The target is CcmA, the ATPase of a cytochrome c biogenesis system in Gammaproteobacteria: MRLDVVGLHCTRGYRSLFSELAFTLEAGQLLLVEGHNGSGKTTLLKTLAGLREPDAGQVLWEQQQPIVWLGHSNGIKDDLTALENLQMMQVMAGADSLLRRDAKSCISTLERMGLAGNGHRFPRHFSAGMKRRLALCRLLLSSACLWILDEPQAALDKAGIQLFEALLAEHLAQGGSAIMTSHHHVGLQGSHIQRLLLAA

The starting binder is a nanobody (VHH): EVQLVESGGGLVQAGGSLRLSCAASGFTYPPNLMTWYRQAPGKEREWVAAIVGRRFTLYADSVKGRFTISRDNSKNTVYLQMNSLKPEDTAVYYCNVVVVGLRLKADDYWGQGTQVTVSS

Here is the predicted structure of the unmutated complex.
């Protein structure tokens, strides 16, 4: 599994956000995208996730495998219970997937994300941190090898950040890859972290 | 005993309509997730439309705007209204139902399938 980015160029209006951007991301690697607010971090992540077109260049995703996207928005439906939100995520994760609709899997995911006992509750009654934990459940419900995460730790307390870091470490150890932004220090170790600084 | 009975399939010309039904009986609790799948010859089974909870609907891109899923809770029945049918919609259509009880105990059920054939 490999992602190759060649000559990538994106603008906003008349302003170039980045140009001639190139990098390679391999299995087991984390790409940490850094830069000031307004430097184009979210634009880059959306472009890599296929949610917008670059103005030039190519994003070459080897094997065309599925990607999990988590943006600033949680993508949570307030009119569905927590459990129903996870069931929705399972349906959307794979048309042919036999991994879906197993409510035991959804229940164990809620427990792992620190939401035990909340399966029948509606997210409109959740704190911002609980909603972010619920949104992060999609990482456990998907078999995608590539995670693209825009500030995934936002709204999480210390325990929630540690939980997310454990999930990320586990994903990388299994040969998965990730691209993320963060305003916080990422507590992962080692040579499998690649950093990309977007300059204004 | 839980039973799912699909009906409403058949042969129809392109541009036509069919309405599939999935009658569900024997449940202690109302279904939490009801999904229509389809499987064309030589292809893998794919989801088509789903209702999550009481009324939240989801559609695969290939059928969006043409198919409508609905449920009648008084009859424990889910429907799939299929309009503007295309030959590519030819498949066996399956109903899948997930029930989660008060103790968060989950059960998953499948119907036997109903054939839809769209001629050009």

Residues are numbered sequentially along each chain, not by an antibody scheme. All structures and changes in binding are computed predictions, and none has been checked by experiment.

The site consists of helices and neighboring loops. Binder L33, W47, A50 and L58 gather around target V91, while V52 and F56 of CDR2 cover target L80 and M88. CDR3 lies against target L83, A103, I107 and H120. Each design is made from, and compared with, the best one so far, called the parent.

L104Y, in CDR3, is predicted to raise affinity greatly. The leucine rests against target I107 and H120. Tyrosine keeps these contacts and extends to target G117 and G119, hydrogen bonding to their backbone, while binder W110 picks up target L98. A ring tipped with a hydroxyl probably suits this loop, where the glycines leave the main chain accessible. This design becomes the parent.

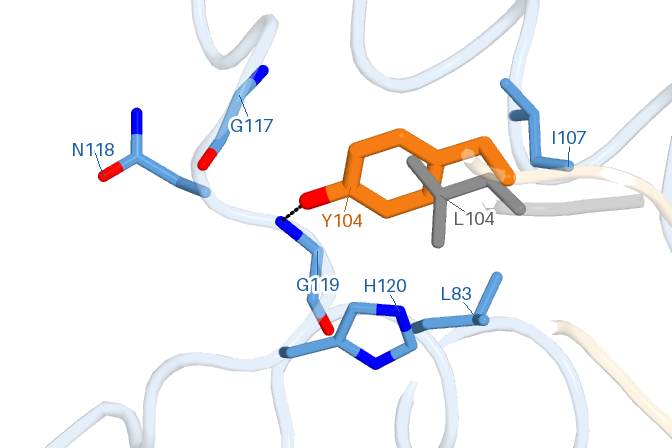
L104Y beside target I107 and G117 to H120, with the old side chain gray, the new one orange and target residues blue. Only one of the repeated predictions is pictured each time, with dashes for its possible hydrogen bonds; the description keeps to bonds found in a majority of the models.

G101D with Y104G is modelled as strongly unfavorable for binding. Glycine at 104 gives up the tyrosine's hold on the loop and only grazes target I107. Position 101 also loses its backbone hydrogen bond to target H120. This design alone cannot separate the two effects, and the parent stays.

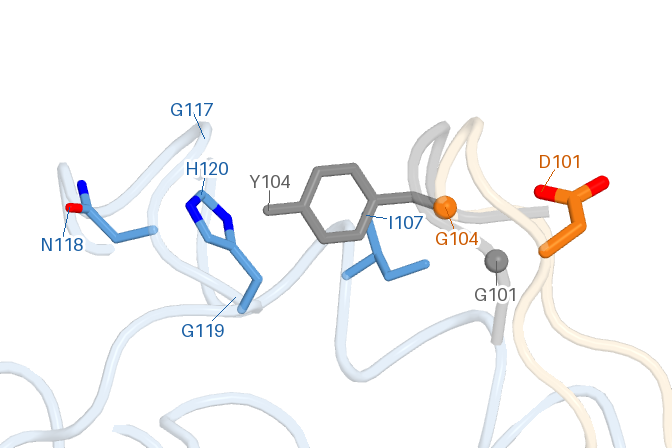
Y104G and G101D near target I107 and G117 to H120.

The predicted affinity of the variant carrying L58I and G101D increases. Isoleucine, in CDR2, meets the same hydrophobic patch as leucine, target M88, V91 and M92, and D101 keeps the backbone bond to target H120. Binder W47 now also reaches target M92, but the contacts do not show which mutation helps. Both are carried forward. That D101 is tolerated here points to Y104G as the main cause of the previous loss.

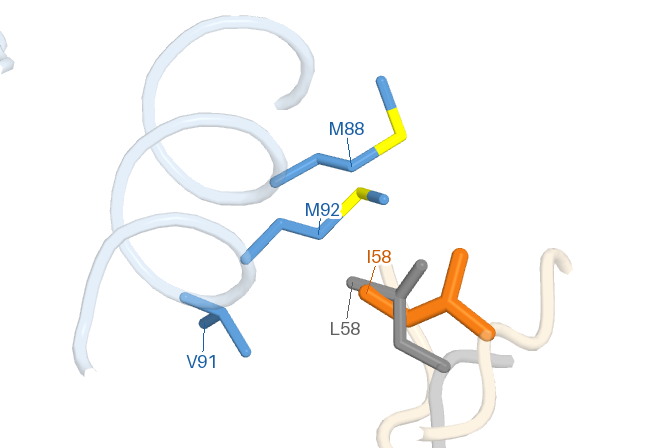
L58I against target M88, V91 and M92.

The modelled complex with the binder bearing T35L and Y104S is much looser than with the parent. Leucine at 35, like threonine, hardly meets target V91. Serine at 104 only brushes target K104 and I107, and the bond to target G119 disappears, as does the one from binder D101 to target H120. Serine has a hydroxyl but is presumably too short to deliver it to the loop. Neither mutation is kept.

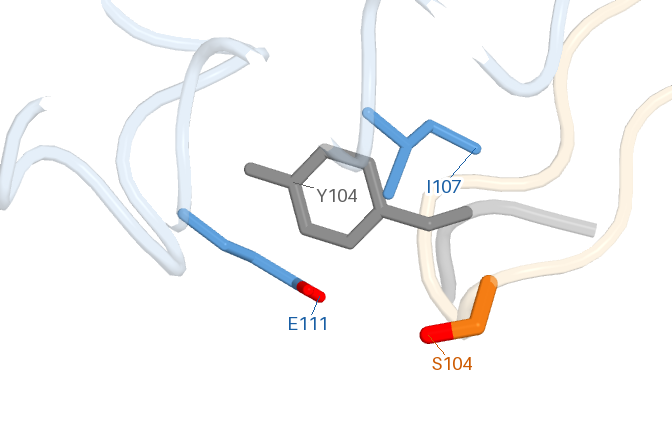
Y104S near target I107 and E111, with the old binder laid onto the new pose.

T35Q, in CDR1, is expected to raise affinity. Where threonine only skims target V91, the longer glutamine hydrogen bonds to the backbone of target R100. Binder Y29, W47 and V98 gain contacts with target H120, R100 and R101, respectively, although L33 leaves target Q87 and W47 leaves target M92. The amide's reach plausibly anchors this side of the interface. Q35 joins the parent.

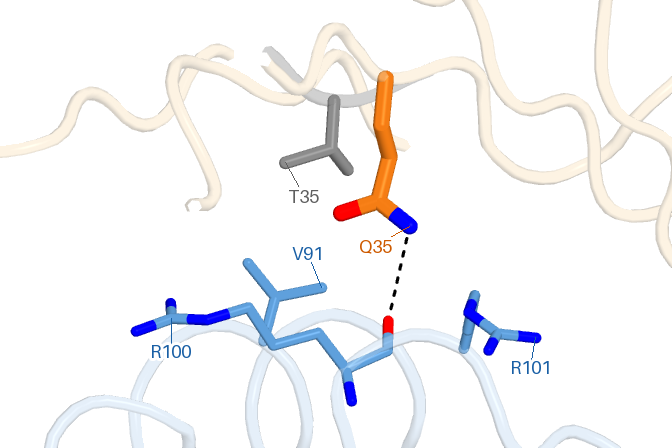
T35Q with target V91, R100 and R101.

V52L is computed to be unfavorable for binding. Valine sits on target L80 and E84, and leucine adds target Q87 and M88. Binder N32 and L33 also gain contacts on that helix, but L33 loses target V91, and Q35 and W47 let go of target R100. The extra bulk seems to shift the binder, trading useful contacts for poorer ones. Valine stays.

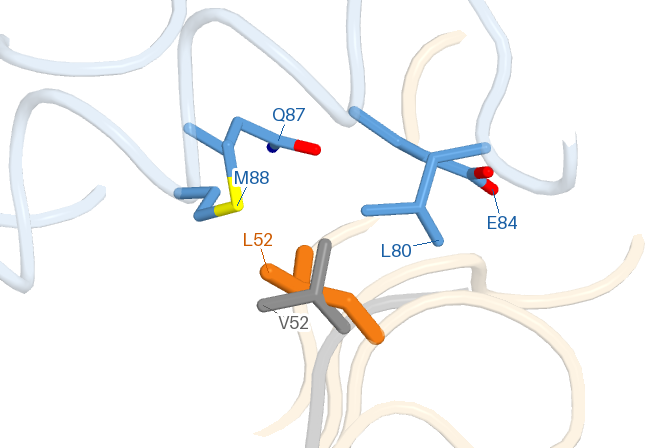
V52L among target L80, E84, Q87 and M88.

The predicted affinity of the variant with R55G and L102S is roughly maintained. Glycine removes a salt bridge to target D79, and serine loses most of the leucine's contact with target H120, which binder V100 now touches. The lost interactions appear dispensable or compensated. With no clear gain, the parent is retained.

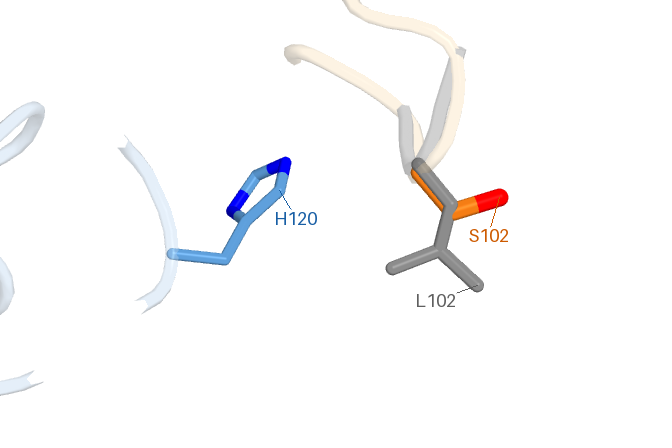
L102S next to target H120.

With L33S and N96E, the complex is expected to be much looser. Serine abandons the leucine's hydrophobic contact with target V91 and scarcely reaches target Q87. Glutamate at 96 remains, like asparagine, at the fringe of target R101, forming no salt bridge despite its opposite charge. The contacts of Q35 and W47 with target R100 also go. Either mutation could be responsible, and both are dropped.

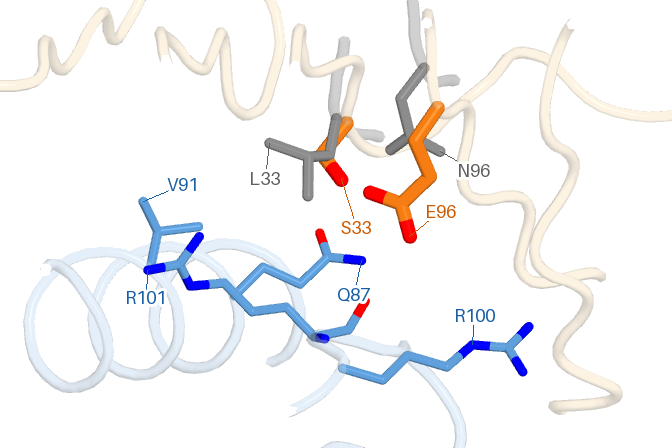
L33S and N96E with target Q87, V91, R100 and R101.

V52R is predicted to lower affinity sharply. The variant cannot be placed reliably on the target, so its contacts are unknown. As with leucine, the space that valine fills against target L80 and E84 may be too small, even though E84 offers arginine an opposite charge. The parent stands.

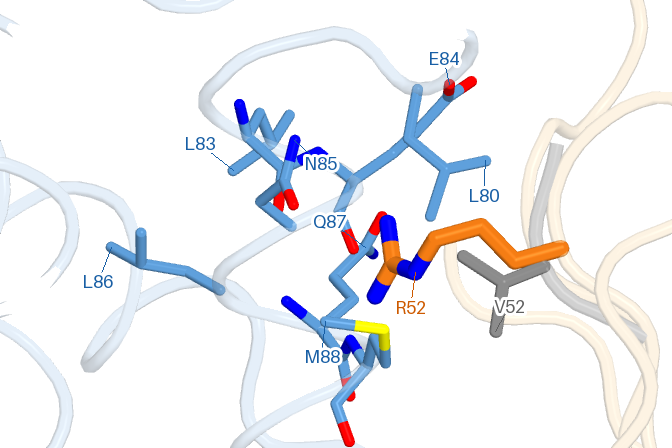
V52R laid onto the earlier design's pose, near target L80 and L83 to M88.

Y104P is strongly unfavorable in the model. Proline makes no lasting contact, so the tyrosine's packing against target I107 and H120 and its bonds to target G117 and G119 vanish. The more distant contacts with target R100 go too. Proline lacks both reach and a hydroxyl, and may also distort CDR3. Tyrosine stays.

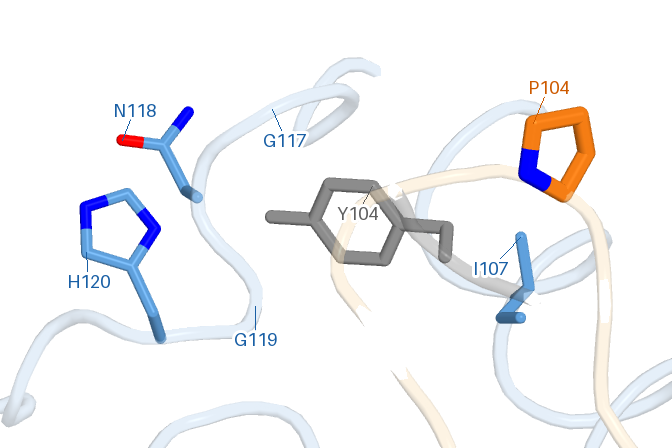
Y104P beside target I107 and G117 to H120.

The predicted affinity of the variant with L33V and N96D decreases. Valine touches target Q87 instead of V91, aspartate loses the asparagine's marginal contact with target R101, and Q35 and W47 release target R100. Leucine may be needed to reach target V91, but positions 33 and 96 have again changed together. Neither mutation is kept.

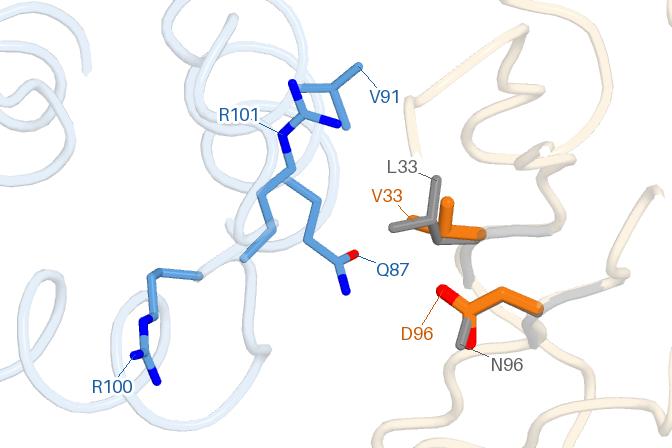
L33V and N96D with target Q87, V91, R100 and R101.

The complex with the binder bearing G53F is predicted to be much looser. Glycine lies just within reach of target L80 and E84, and the variant yields no trustworthy binding geometry. There is probably no room for a ring here, and glycine is retained.

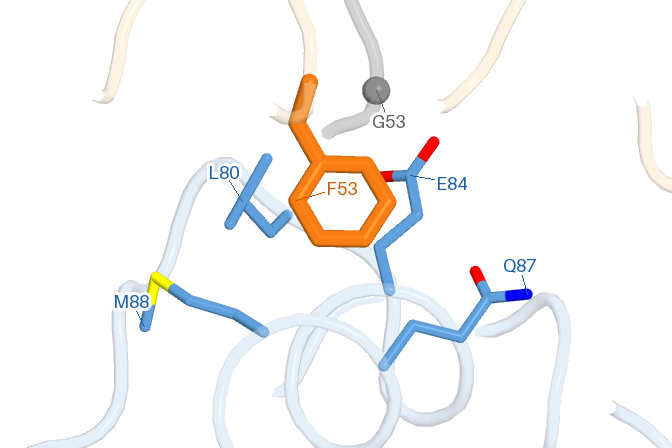
G53F near target L80, E84, Q87 and M88.

D101Q is computed to lower affinity greatly. The backbone bond to target H120 is lost, along with the bonds from Y104 to target G117 and from Q35 to target R100. Glycine and aspartate can both support the bond to target H120, so the cause may be an altered CDR3 shape. Aspartate stays.

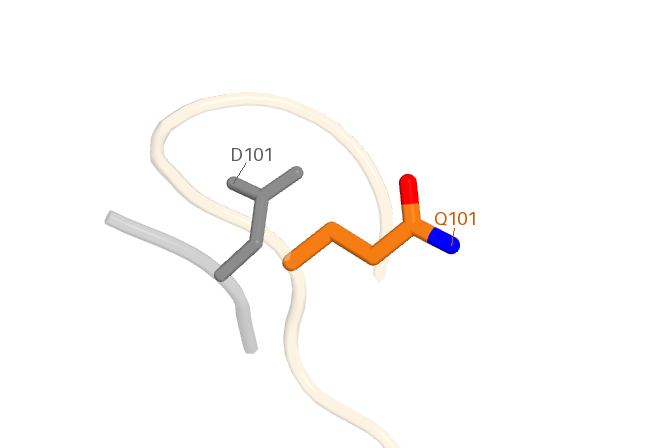
D101Q, with no target residue close enough to be drawn.

Q35T with Y104L, restoring two starting residues, is modelled as unfavorable. Threonine loses the bond to target R100. Leucine still lies against target G117, G119 and H120, but its side chain cannot hydrogen bond. This agrees with the earlier single mutations, and the parent is unchanged.

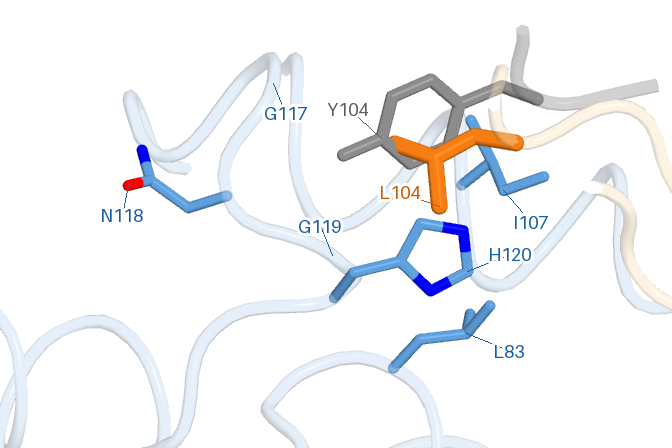
Y104L with target L83, I107 and G117 to H120.

The F56Y variant's expected affinity is about the same as the parent's. Both rings lie across target K77, L80 and M88, and the added hydroxyl finds no partner. Phenylalanine is kept.

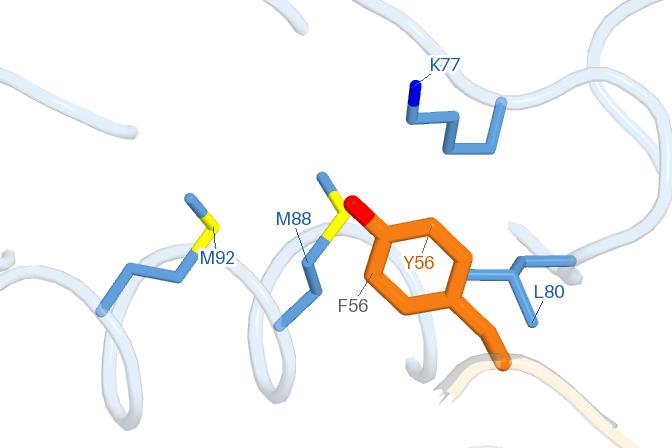
F56Y against target K77, L80, M88 and M92.

With F56K, the modelled complex is much looser. Lysine retains target M88 but loses L80 and brings a positive charge close to target K77. Contacts with target R100 and R101 are also lost elsewhere. Repulsion and the missing ring probably both contribute, and the mutation is dropped.

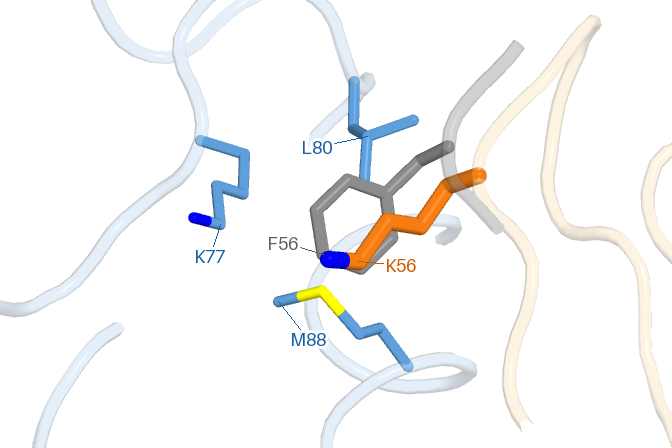
F56K near target K77, L80 and M88.

The best design overall carries T35Q, L58I, G101D and L104Y, and is predicted to bind far better than the start: EVQLVESGGGLVQAGGSLRLSCAASGFTYPPNLMQWYRQAPGKEREWVAAIVGRRFTIYADSVKGRFTISRDNSKNTVYLQMNSLKPEDTAVYYCNVVVVDLRYKADDYWGQGTQVTVSS

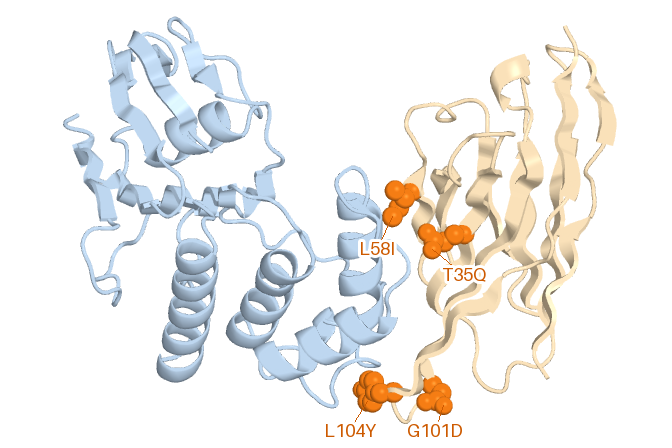
The whole final complex, with the target pale blue, the binder pale orange and side chains that differ from the start as orange spheres.

The predictions favor a binder with a hydrophobic center, flanked by side chains long enough to hydrogen bond to the target's loop backbones. Tyrosine at 104 serves target G117 and G119, and glutamine at 35 serves target R100. The center calls for an aromatic ring at 56 over target L80 and M88, with L33, W47 and I58 around target V91. Small residues suit positions 52 and 53, and aspartate or glycine at 101 can keep the backbone bond to target H120. Binder R55 and L102 appear replaceable. The predictions disfavor added bulk at 52 or 53, a positive charge facing target K77, glutamine at 101, a shorter residue at 33 paired with an acid at 96, and loss of the tyrosine at 104.